Shaping a helical minibinder against a psyllid IAP repeat protein

The chemical problem at this site was how to cover a long, mostly helical surface where oily side chains sit among charged ones. Burying the former is generally favorable, while taking water away from the latter has a cost. The target was baculoviral IAP repeat-containing protein 5.2-like from Psyllidae, possibly just one domain of it.

Target sequence: MESTTTLAKFREILTPYLNANERKATKMMFYRNRLKSFSSWPFSSTDKCTPENMATAGFYSISKLRNDTSVKCFCCLKELDGWESMDDPWEEHKRHQKDCPYIKLNTVEQQWTLEEWIDLQQAMAVKLLEIRLKSDLENLESQLDMKQNQLQKERRKRRK

The binder had 88 residues in three helices and started as: MTNQEAMDFIDQTFEDNLEELEELAEEVMAMSDDEVEKLSEETIAELNDVRRNAKEYTDEVLNEIALIIIRLQVIAAVLEQRAELRKQ

Backbone model:
């Protein structure tokens, strides 16, 4: 009885993993899906920082506004912004994250061997785990920062 | 194998092992942060051992690899849920 209720609760937690086609990061493993994310991108075909070059470099847009150039790598999850028209997306990705498994693999998805595909899936799963484990510590630090900021605001009130 | 065929394979492996994965999620939900970190490290080491010892990627080896990768994904999903509950 208790075990059945607990399993139903955990099935709800696992719902995002029941359909691989709806997992966001997995969908962005495909170039075509990354390319579609740049519909409002401010740079054109005469620039280096094109939607095609961004998608080739592993990025997808996380911007909702025309002049917001925030992007994220599907593999290493690095977020970058502040893009300029003559930035080379591949070189900027490599400069900011030289150890990104996608950058190091340096092949297009149609040419991946099964082993290369497994390497990327493992690296993506490991990176996600690292982020989630680190997030617990960062949430505690953020709570401490908010308490410190509140104490500082109370001290400023006294100094009037 | 295309990327879509590989993803369909992972989905089938998830569905075939759903009860085991739900038990894992329940276990992880109850673990301390230190216990989850240790389990995560052990699970990664298991994956590396399977891949190192495999002479070729037969269907049986691929099933084992897929299940271990899915277990890592389940651990990450439970950690995300735990983090959301802590914000409340």
């Amino acid at each position: 009885m208790e075990s059945t209720t607990t399993l139903a609760k955990f099935r709800e937690i696992l719902t995002p993993y029941l359909n691989a086609n709806e997992r966001k990061a997995t969908k962005m493993m495909f170039y075509r899906n990354r390319l579609k994310s740049f519909s409002s991108w401010p740079f054109s075909s005469t620039d280096k920082c094109t939607p095609e070059n961004m998608a080739t470099a592993g990025f997808y847009s996380i911007s909702k506004l025309r002049n917001d150039t925030s992007v994220k790598c599907f593999c290493c999850l690095k977020e970058l912004d502040g893009w300029e028209s003559m930035d080379d997306p591949w070189e900027e990705h490599k400069r900011h994250q030289k150890d990104c498994p996608y950058i190091k693999l340096n092949t297009v998805e149609q040419q991946w061997t099964l082993e290369e595909w497994i390497d990327l899936q493992q690296a993506m799963a490991v990176k996600l785990l690292e982020i989630r484990l680190k997030s617990d510590l960062e949430n505690l630090e953020s709570q401490l920062d908010m308490k410190q900021n509140q104490l500082q605001k109370e001290r400023r009130k006294r100094r009037k | 194998m295309t990327n879509q065929e590989a993803m369909d394979f992972i989905d089938q492996t998830f569905e075939d092992n759903l009860e085991e994965l739900e038990e894992l999620a329940e276990e992880v939900m109850a673990m301390s942060d230190d216990e989850v970190e240790k389990l995560s490290e052990e699970t990664i080491a298991e994956l590396n051992d399977v891949r190192r010892n495999a002479k070729e990627y037969t269907d049986e080896v691929l099933n084992e690899i897929a299940l271990i990768i899915i277990r890592l994904q389940v651990i990450a999903a439970v950690l995300e849920q735990r983090a959301e509950l802590r914000k409340q």

All structures and outcomes here were computed rather than measured, so every statement about binding is a prediction. Each round mutated the parent, meaning the best design up to that point.

Round 1 combined Glu26→Leu in helix 1 with Leu47→Tyr in helix 2, and predicted affinity decreased. Position 26 traded the target's Thr6 for Phe10. The tyrosine kept leucine's contact with target Gln122, reached Ile118 and hydrogen-bonded to Asp119, but the binder's Asn48 and Arg51 both lost their hydrogen bonds to Gln122. The ring may have crowded that polar network, although neither mutation was tested alone.

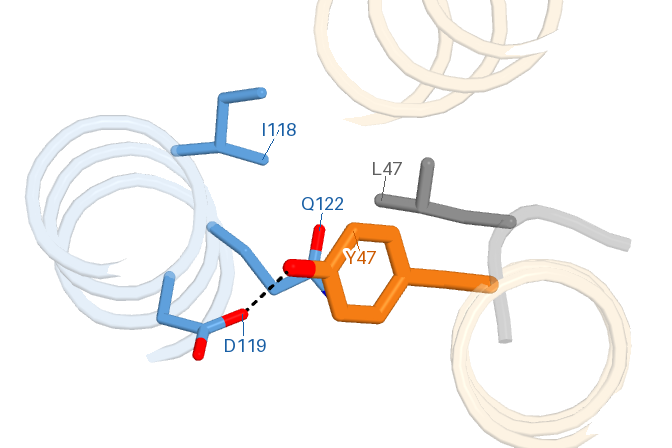
Leu47→Tyr, with the old side chain in gray, the new one in orange and target Ile118, Asp119 and Gln122 in blue. The close-ups each come from a single predicted structure, whose polar contacts are dashed; the text counts only contacts that most of the models share.

In round 2, Leu72→Gln in helix 3 made the modelled interaction weaker. Glutamine still lay against the target's Ala125, but the pose shifted, binder Phe14 and Ala25 lost their packing, and binder Arg51 lost its hydrogen bond to target Gln122. An alanine side chain offers an amide no polar partner, which probably made leucine the better match.

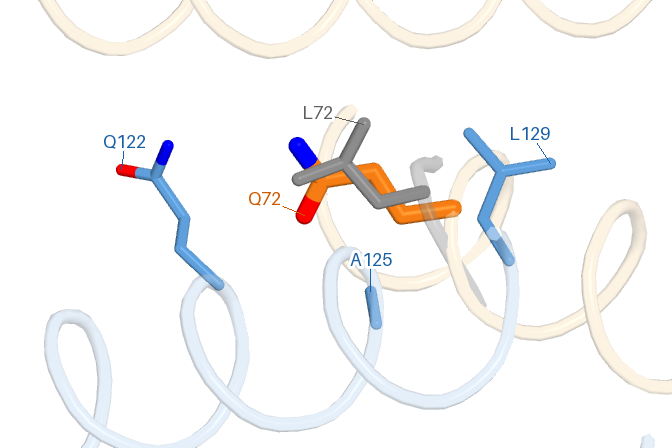
Leu72→Gln beside target Gln122, Ala125 and Leu129.

Round 3 tried Gln81→Val, late in helix 3, which was predicted to improve binding. Glutamine had rested on the target's Ile13, whereas valine only grazed Phe10, Ile13 and Leu14. With no added packing to explain it, the gain may have come from removing a polar amide from an oily patch. This variant became the parent.

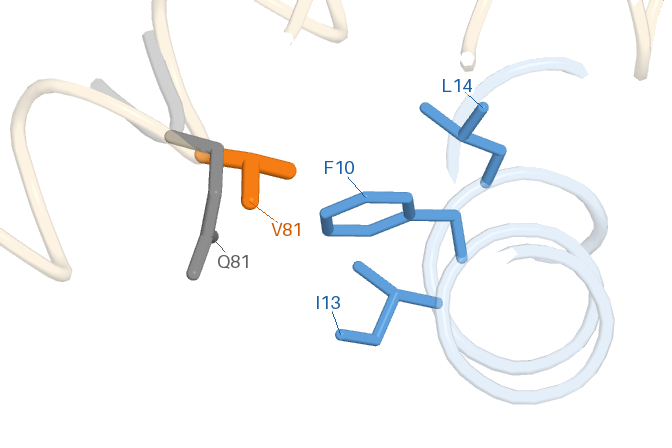
Gln81→Val with target Phe10, Ile13 and Leu14.

With Ile65→Thr in helix 3, round 4 lowered predicted affinity. Isoleucine had sat against the target's Ile118, and the smaller, more polar threonine hardly reached it, presumably leaving that hydrophobic surface less well covered.

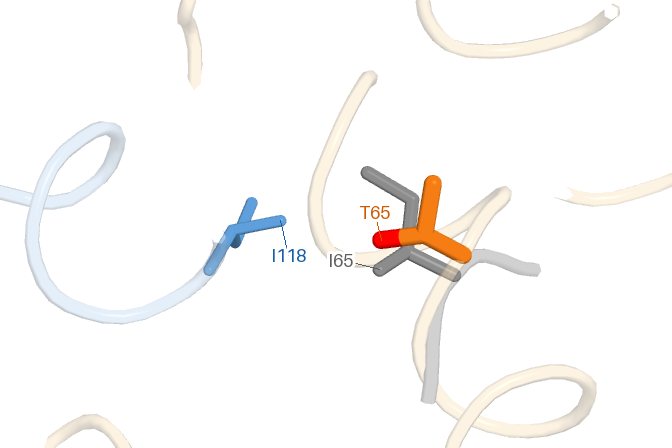
Ile65→Thr opposite target Ile118.

Leu47→Gln, in round 5, was predicted to impair binding. Both side chains contacted the target's Gln122, but the binder's Ile65 lost its packing against target Ile118. As with tyrosine earlier, replacing this leucine coincided with losses nearby, suggesting that it helped its neighbors sit properly.

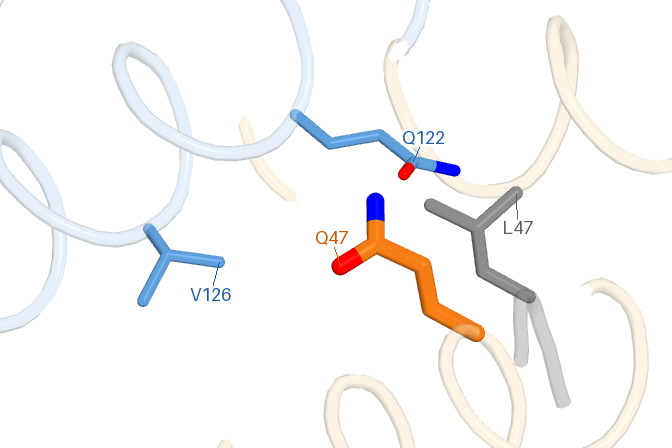
Leu47→Gln near target Gln122 and Val126.

Round 6 paired Asn3→Pro in helix 1 with Arg51→Met in helix 2, and the modelled interaction got much weaker. Proline stayed against the target's Phe30, Trp112 and Trp117 but lacked asparagine's hydrogen bonds to Glu109 and Trp117. Methionine touched target Ile118, Asp119 and Gln122 without reproducing arginine's salt bridge to Asp119 or hydrogen bond to Gln122. Both sites lost polar interactions, so this round alone could not apportion the damage.

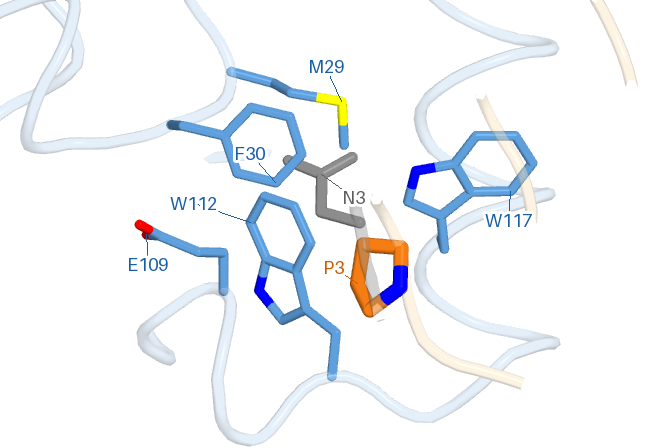
Asn3→Pro among target Phe30, Glu109, Trp112 and Trp117.

Round 7 made Arg51→Met by itself, and predicted affinity fell sharply. The variant could not be placed on the target with confidence, so its contacts were uncertain. Losing arginine was enough for a large drop, plausibly because it both covered target Ile118 with its carbon chain and engaged Asp119 and Gln122 with its charged tip.

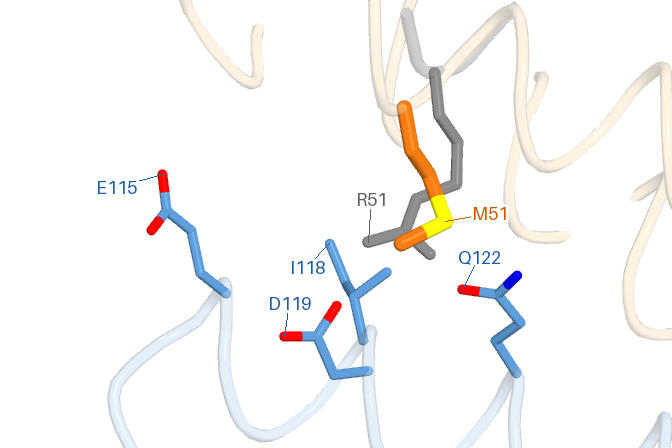
Arg51→Met with target Glu115, Ile118, Asp119 and Gln122.

In round 8, Ile69→Met in helix 3 was predicted to diminish binding. Isoleucine had only skimmed the target's Ile118, Gln121, Gln122 and Ala125, while methionine settled onto Gln121. The pose moved, however: binder Phe14 switched from target Leu18 to Phe10, and binder Glu80 stopped packing against target Arg132. The longer side chain may have gained its contact at the expense of the overall fit.

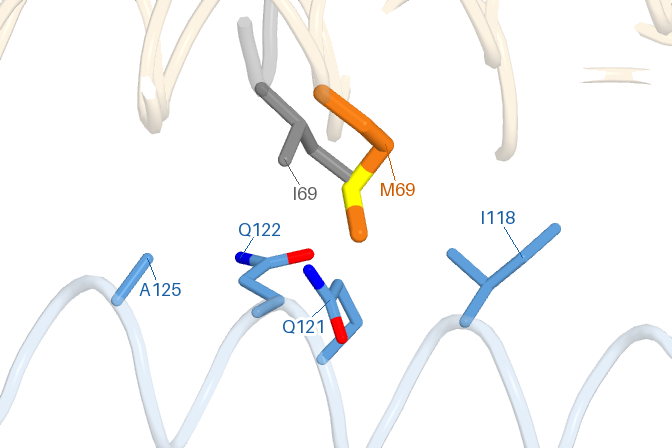
Ile69→Met facing target Ile118, Gln121, Gln122 and Ala125.

Round 9 put Ala77→Asp and Glu80→Gly into helix 3 and left predicted affinity about the same. Aspartate kept alanine's contact with the target's Tyr17 and added a hydrogen bond to it. Glycine gave up a salt bridge to target Arg132, which gained a backbone hydrogen bond involving binder Ala76. Gains and losses may have cancelled, and the parent was kept.

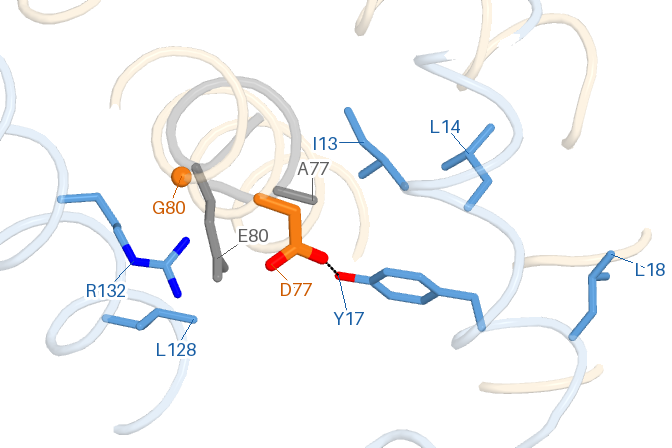
Ala77→Asp and Glu80→Gly near target Tyr17, Leu128 and Arg132.

Arg51→Leu, in round 10, was predicted to impair binding severely. Again no reliable binding arrangement emerged. Leucine, like methionine, cannot form a salt bridge with the target's Asp119 or a side-chain hydrogen bond with Gln122, so hydrophobic bulk alone appeared insufficient here.

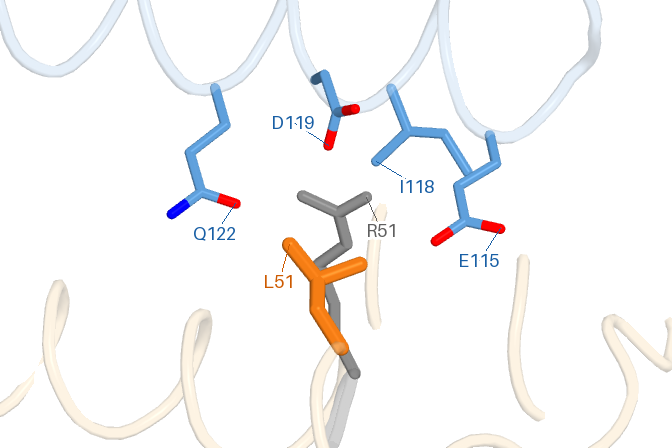
Arg51→Leu, laid onto the parent's pose, with target Glu115, Ile118, Asp119 and Gln122.

Round 11 joined Glu22→Leu in helix 1 with Val81→Phe, and the modelled interaction got stronger. Leucine stayed against the target's Arg11 but lost glutamate's salt bridge to it and the contact with Leu7. Where valine had made only glancing contact, phenylalanine pressed against target Ile13, Leu14 and Tyr17, with a backbone hydrogen bond to Tyr17. Filling that hydrophobic patch was a plausible source of the gain, but the two mutations were not separated. Both were carried forward.

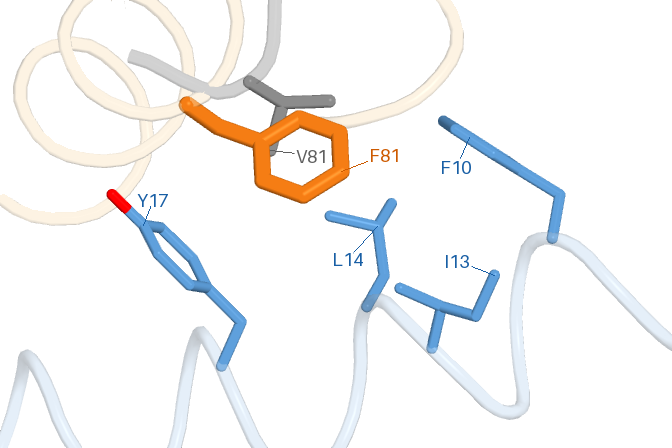
Val81→Phe with target Phe10, Ile13, Leu14 and Tyr17.

In round 12, Asp33→His in helix 2 was predicted to boost binding. Aspartate had held a negative charge close to the target's Asp136. Histidine instead hydrogen-bonded to that residue and lay against it and the neighboring Leu133 and Leu137. Relief of repulsion and new packing probably both contributed, and His33 became part of the parent.

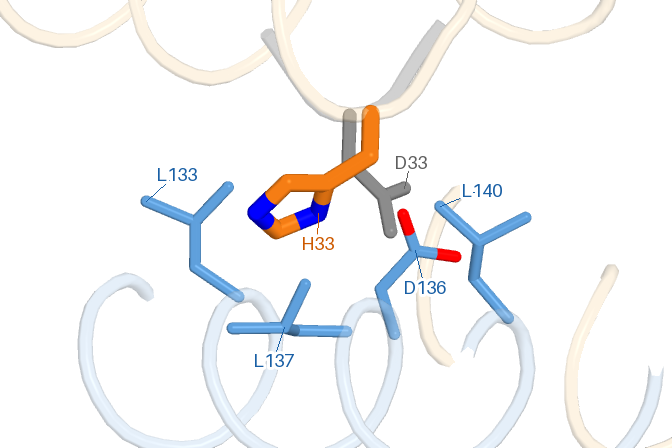
Asp33→His beside target Leu133, Asp136, Leu137 and Leu140.

Round 13 reversed a charge in helix 2 with Glu37→Arg, and predicted binding was essentially unchanged. Either side chain merely brushed the target's Leu133, so the charge apparently had little to act on. The mutation was not kept.

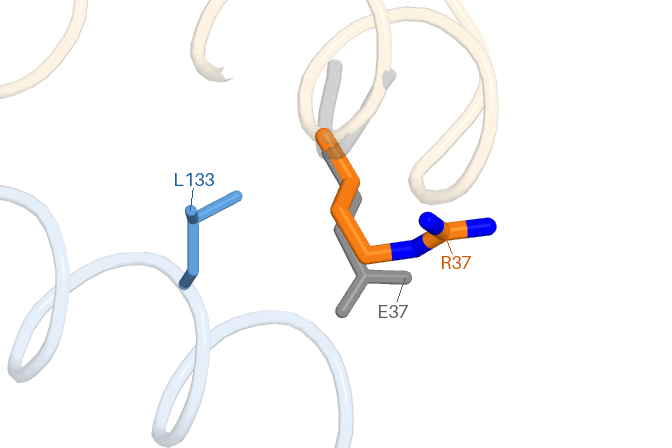
Glu37→Arg near target Leu133.

Round 14 tested Asn3→Pro alone, and predicted affinity held about steady. Proline kept contact with the target's Phe30 and lay against Trp117, while the hydrogen bonds to Glu109 and Trp117 disappeared. Those bonds seemed dispensable in this parent, and proline is often tolerated at the start of a helix. This supported Arg51→Met as the main cause of the loss in round 6. The parent retained Asn3.

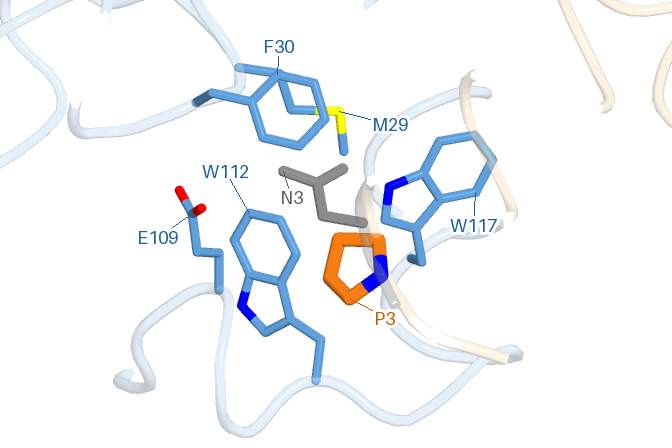
Asn3→Pro with target Met29, Phe30, Glu109, Trp112 and Trp117.

Glu26→Phe, in round 15, left the modelled interaction about as strong as before. The ring preserved contacts with the target's Leu7, Phe10 and Arg11 and added Leu14, but the salt bridge to Arg11 was lost and binder Ala25 came off Leu14. It looked like an even trade, and glutamate stayed.

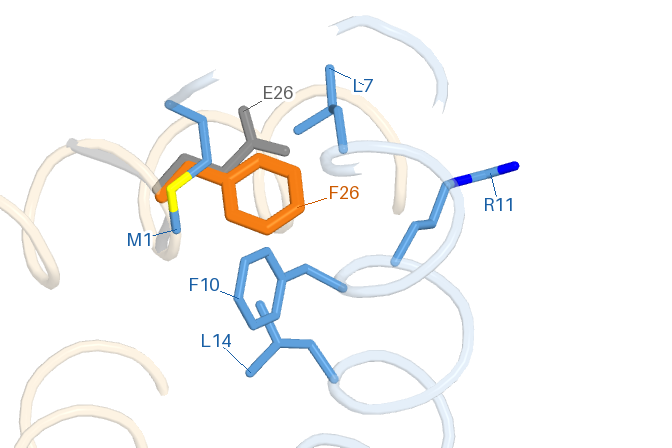
Glu26→Phe among target Leu7, Phe10, Arg11 and Leu14.

In round 16, Glu23→Ser in helix 1 made no appreciable difference to predicted affinity. Both residues scarcely reached the target's Arg11, consistent with a position on the fringe of the interface. The parent remained as it was.

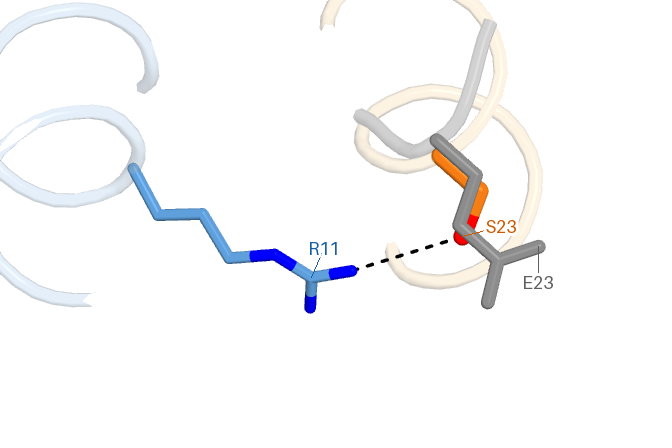
Glu23→Ser near target Arg11.

Round 17 tried Ile65→Met, which was predicted to diminish binding. Methionine still contacted the target's Ile118, so the local contacts did not explain the result. Farther away, binder Asn3 lost its hydrogen bond to target Trp117, and binder Gln4 lost its contacts with target Phe30 and Arg32. Taken with the threonine result, this hinted that isoleucine's shape mattered along with its hydrophobicity.

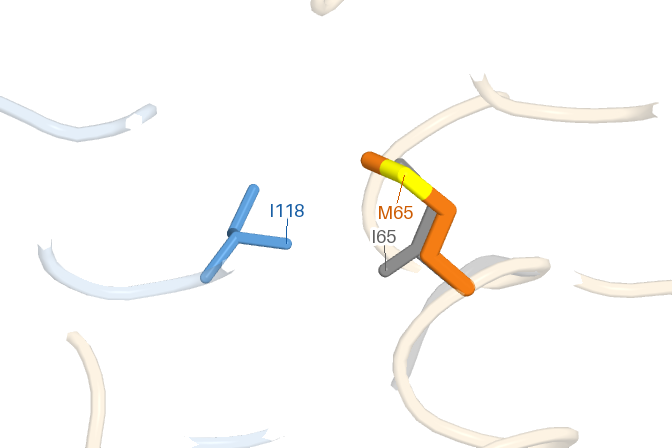
Ile65→Met opposite target Ile118.

The best design overall was the parent from round 12, which differed from the start by Glu22→Leu, Asp33→His and Gln81→Phe, the last by way of valine. Its interface was modelled with confidence, and its predicted binding was far stronger than that of the starting design.

Final sequence: MTNQEAMDFIDQTFEDNLEELLELAEEVMAMSHDEVEKLSEETIAELNDVRRNAKEYTDEVLNEIALIIIRLQVIAAVLEFRAELRKQ

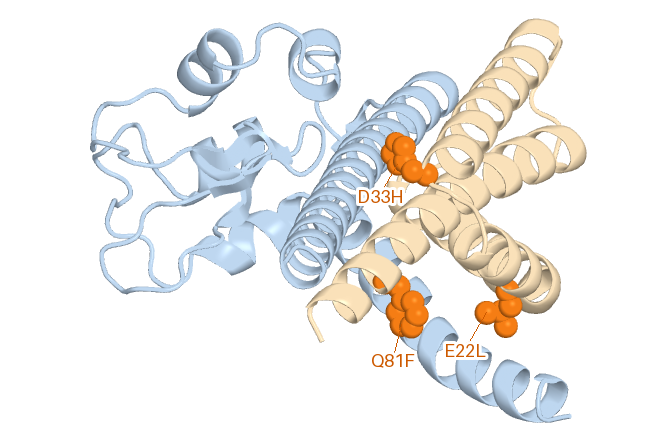
The whole final complex, with the target in pale blue, the binder in pale orange and the side chains that differ from the start as orange spheres.

For a binder to this target, the predictions favor above all an arginine at position 51, which in the final model formed salt bridges with target Glu115 and Asp119, covered Ile118 and hydrogen-bonded to Gln122. Along the same target helix, they favor aliphatic side chains of the existing shapes: the binder's Leu47, Ile65, Ile69 and Leu72. At position 81 they favor a hydrophobic residue facing target Phe10, Ile13, Leu14 and Tyr17, with phenylalanine, accompanied by binder Leu22, doing best. At position 33 they favor a side chain such as histidine that can hydrogen-bond to target Asp136 while covering the leucines beside it.

Binder positions 3, 23, 26 and 37 tolerated the single mutations tried, as did 77 and 80 when changed together. The predictions argue against an acid next to target Asp136, a purely hydrophobic replacement for binder Arg51, polar residues at binder positions 47, 65 and 72, and methionine in place of isoleucine at 65 or 69.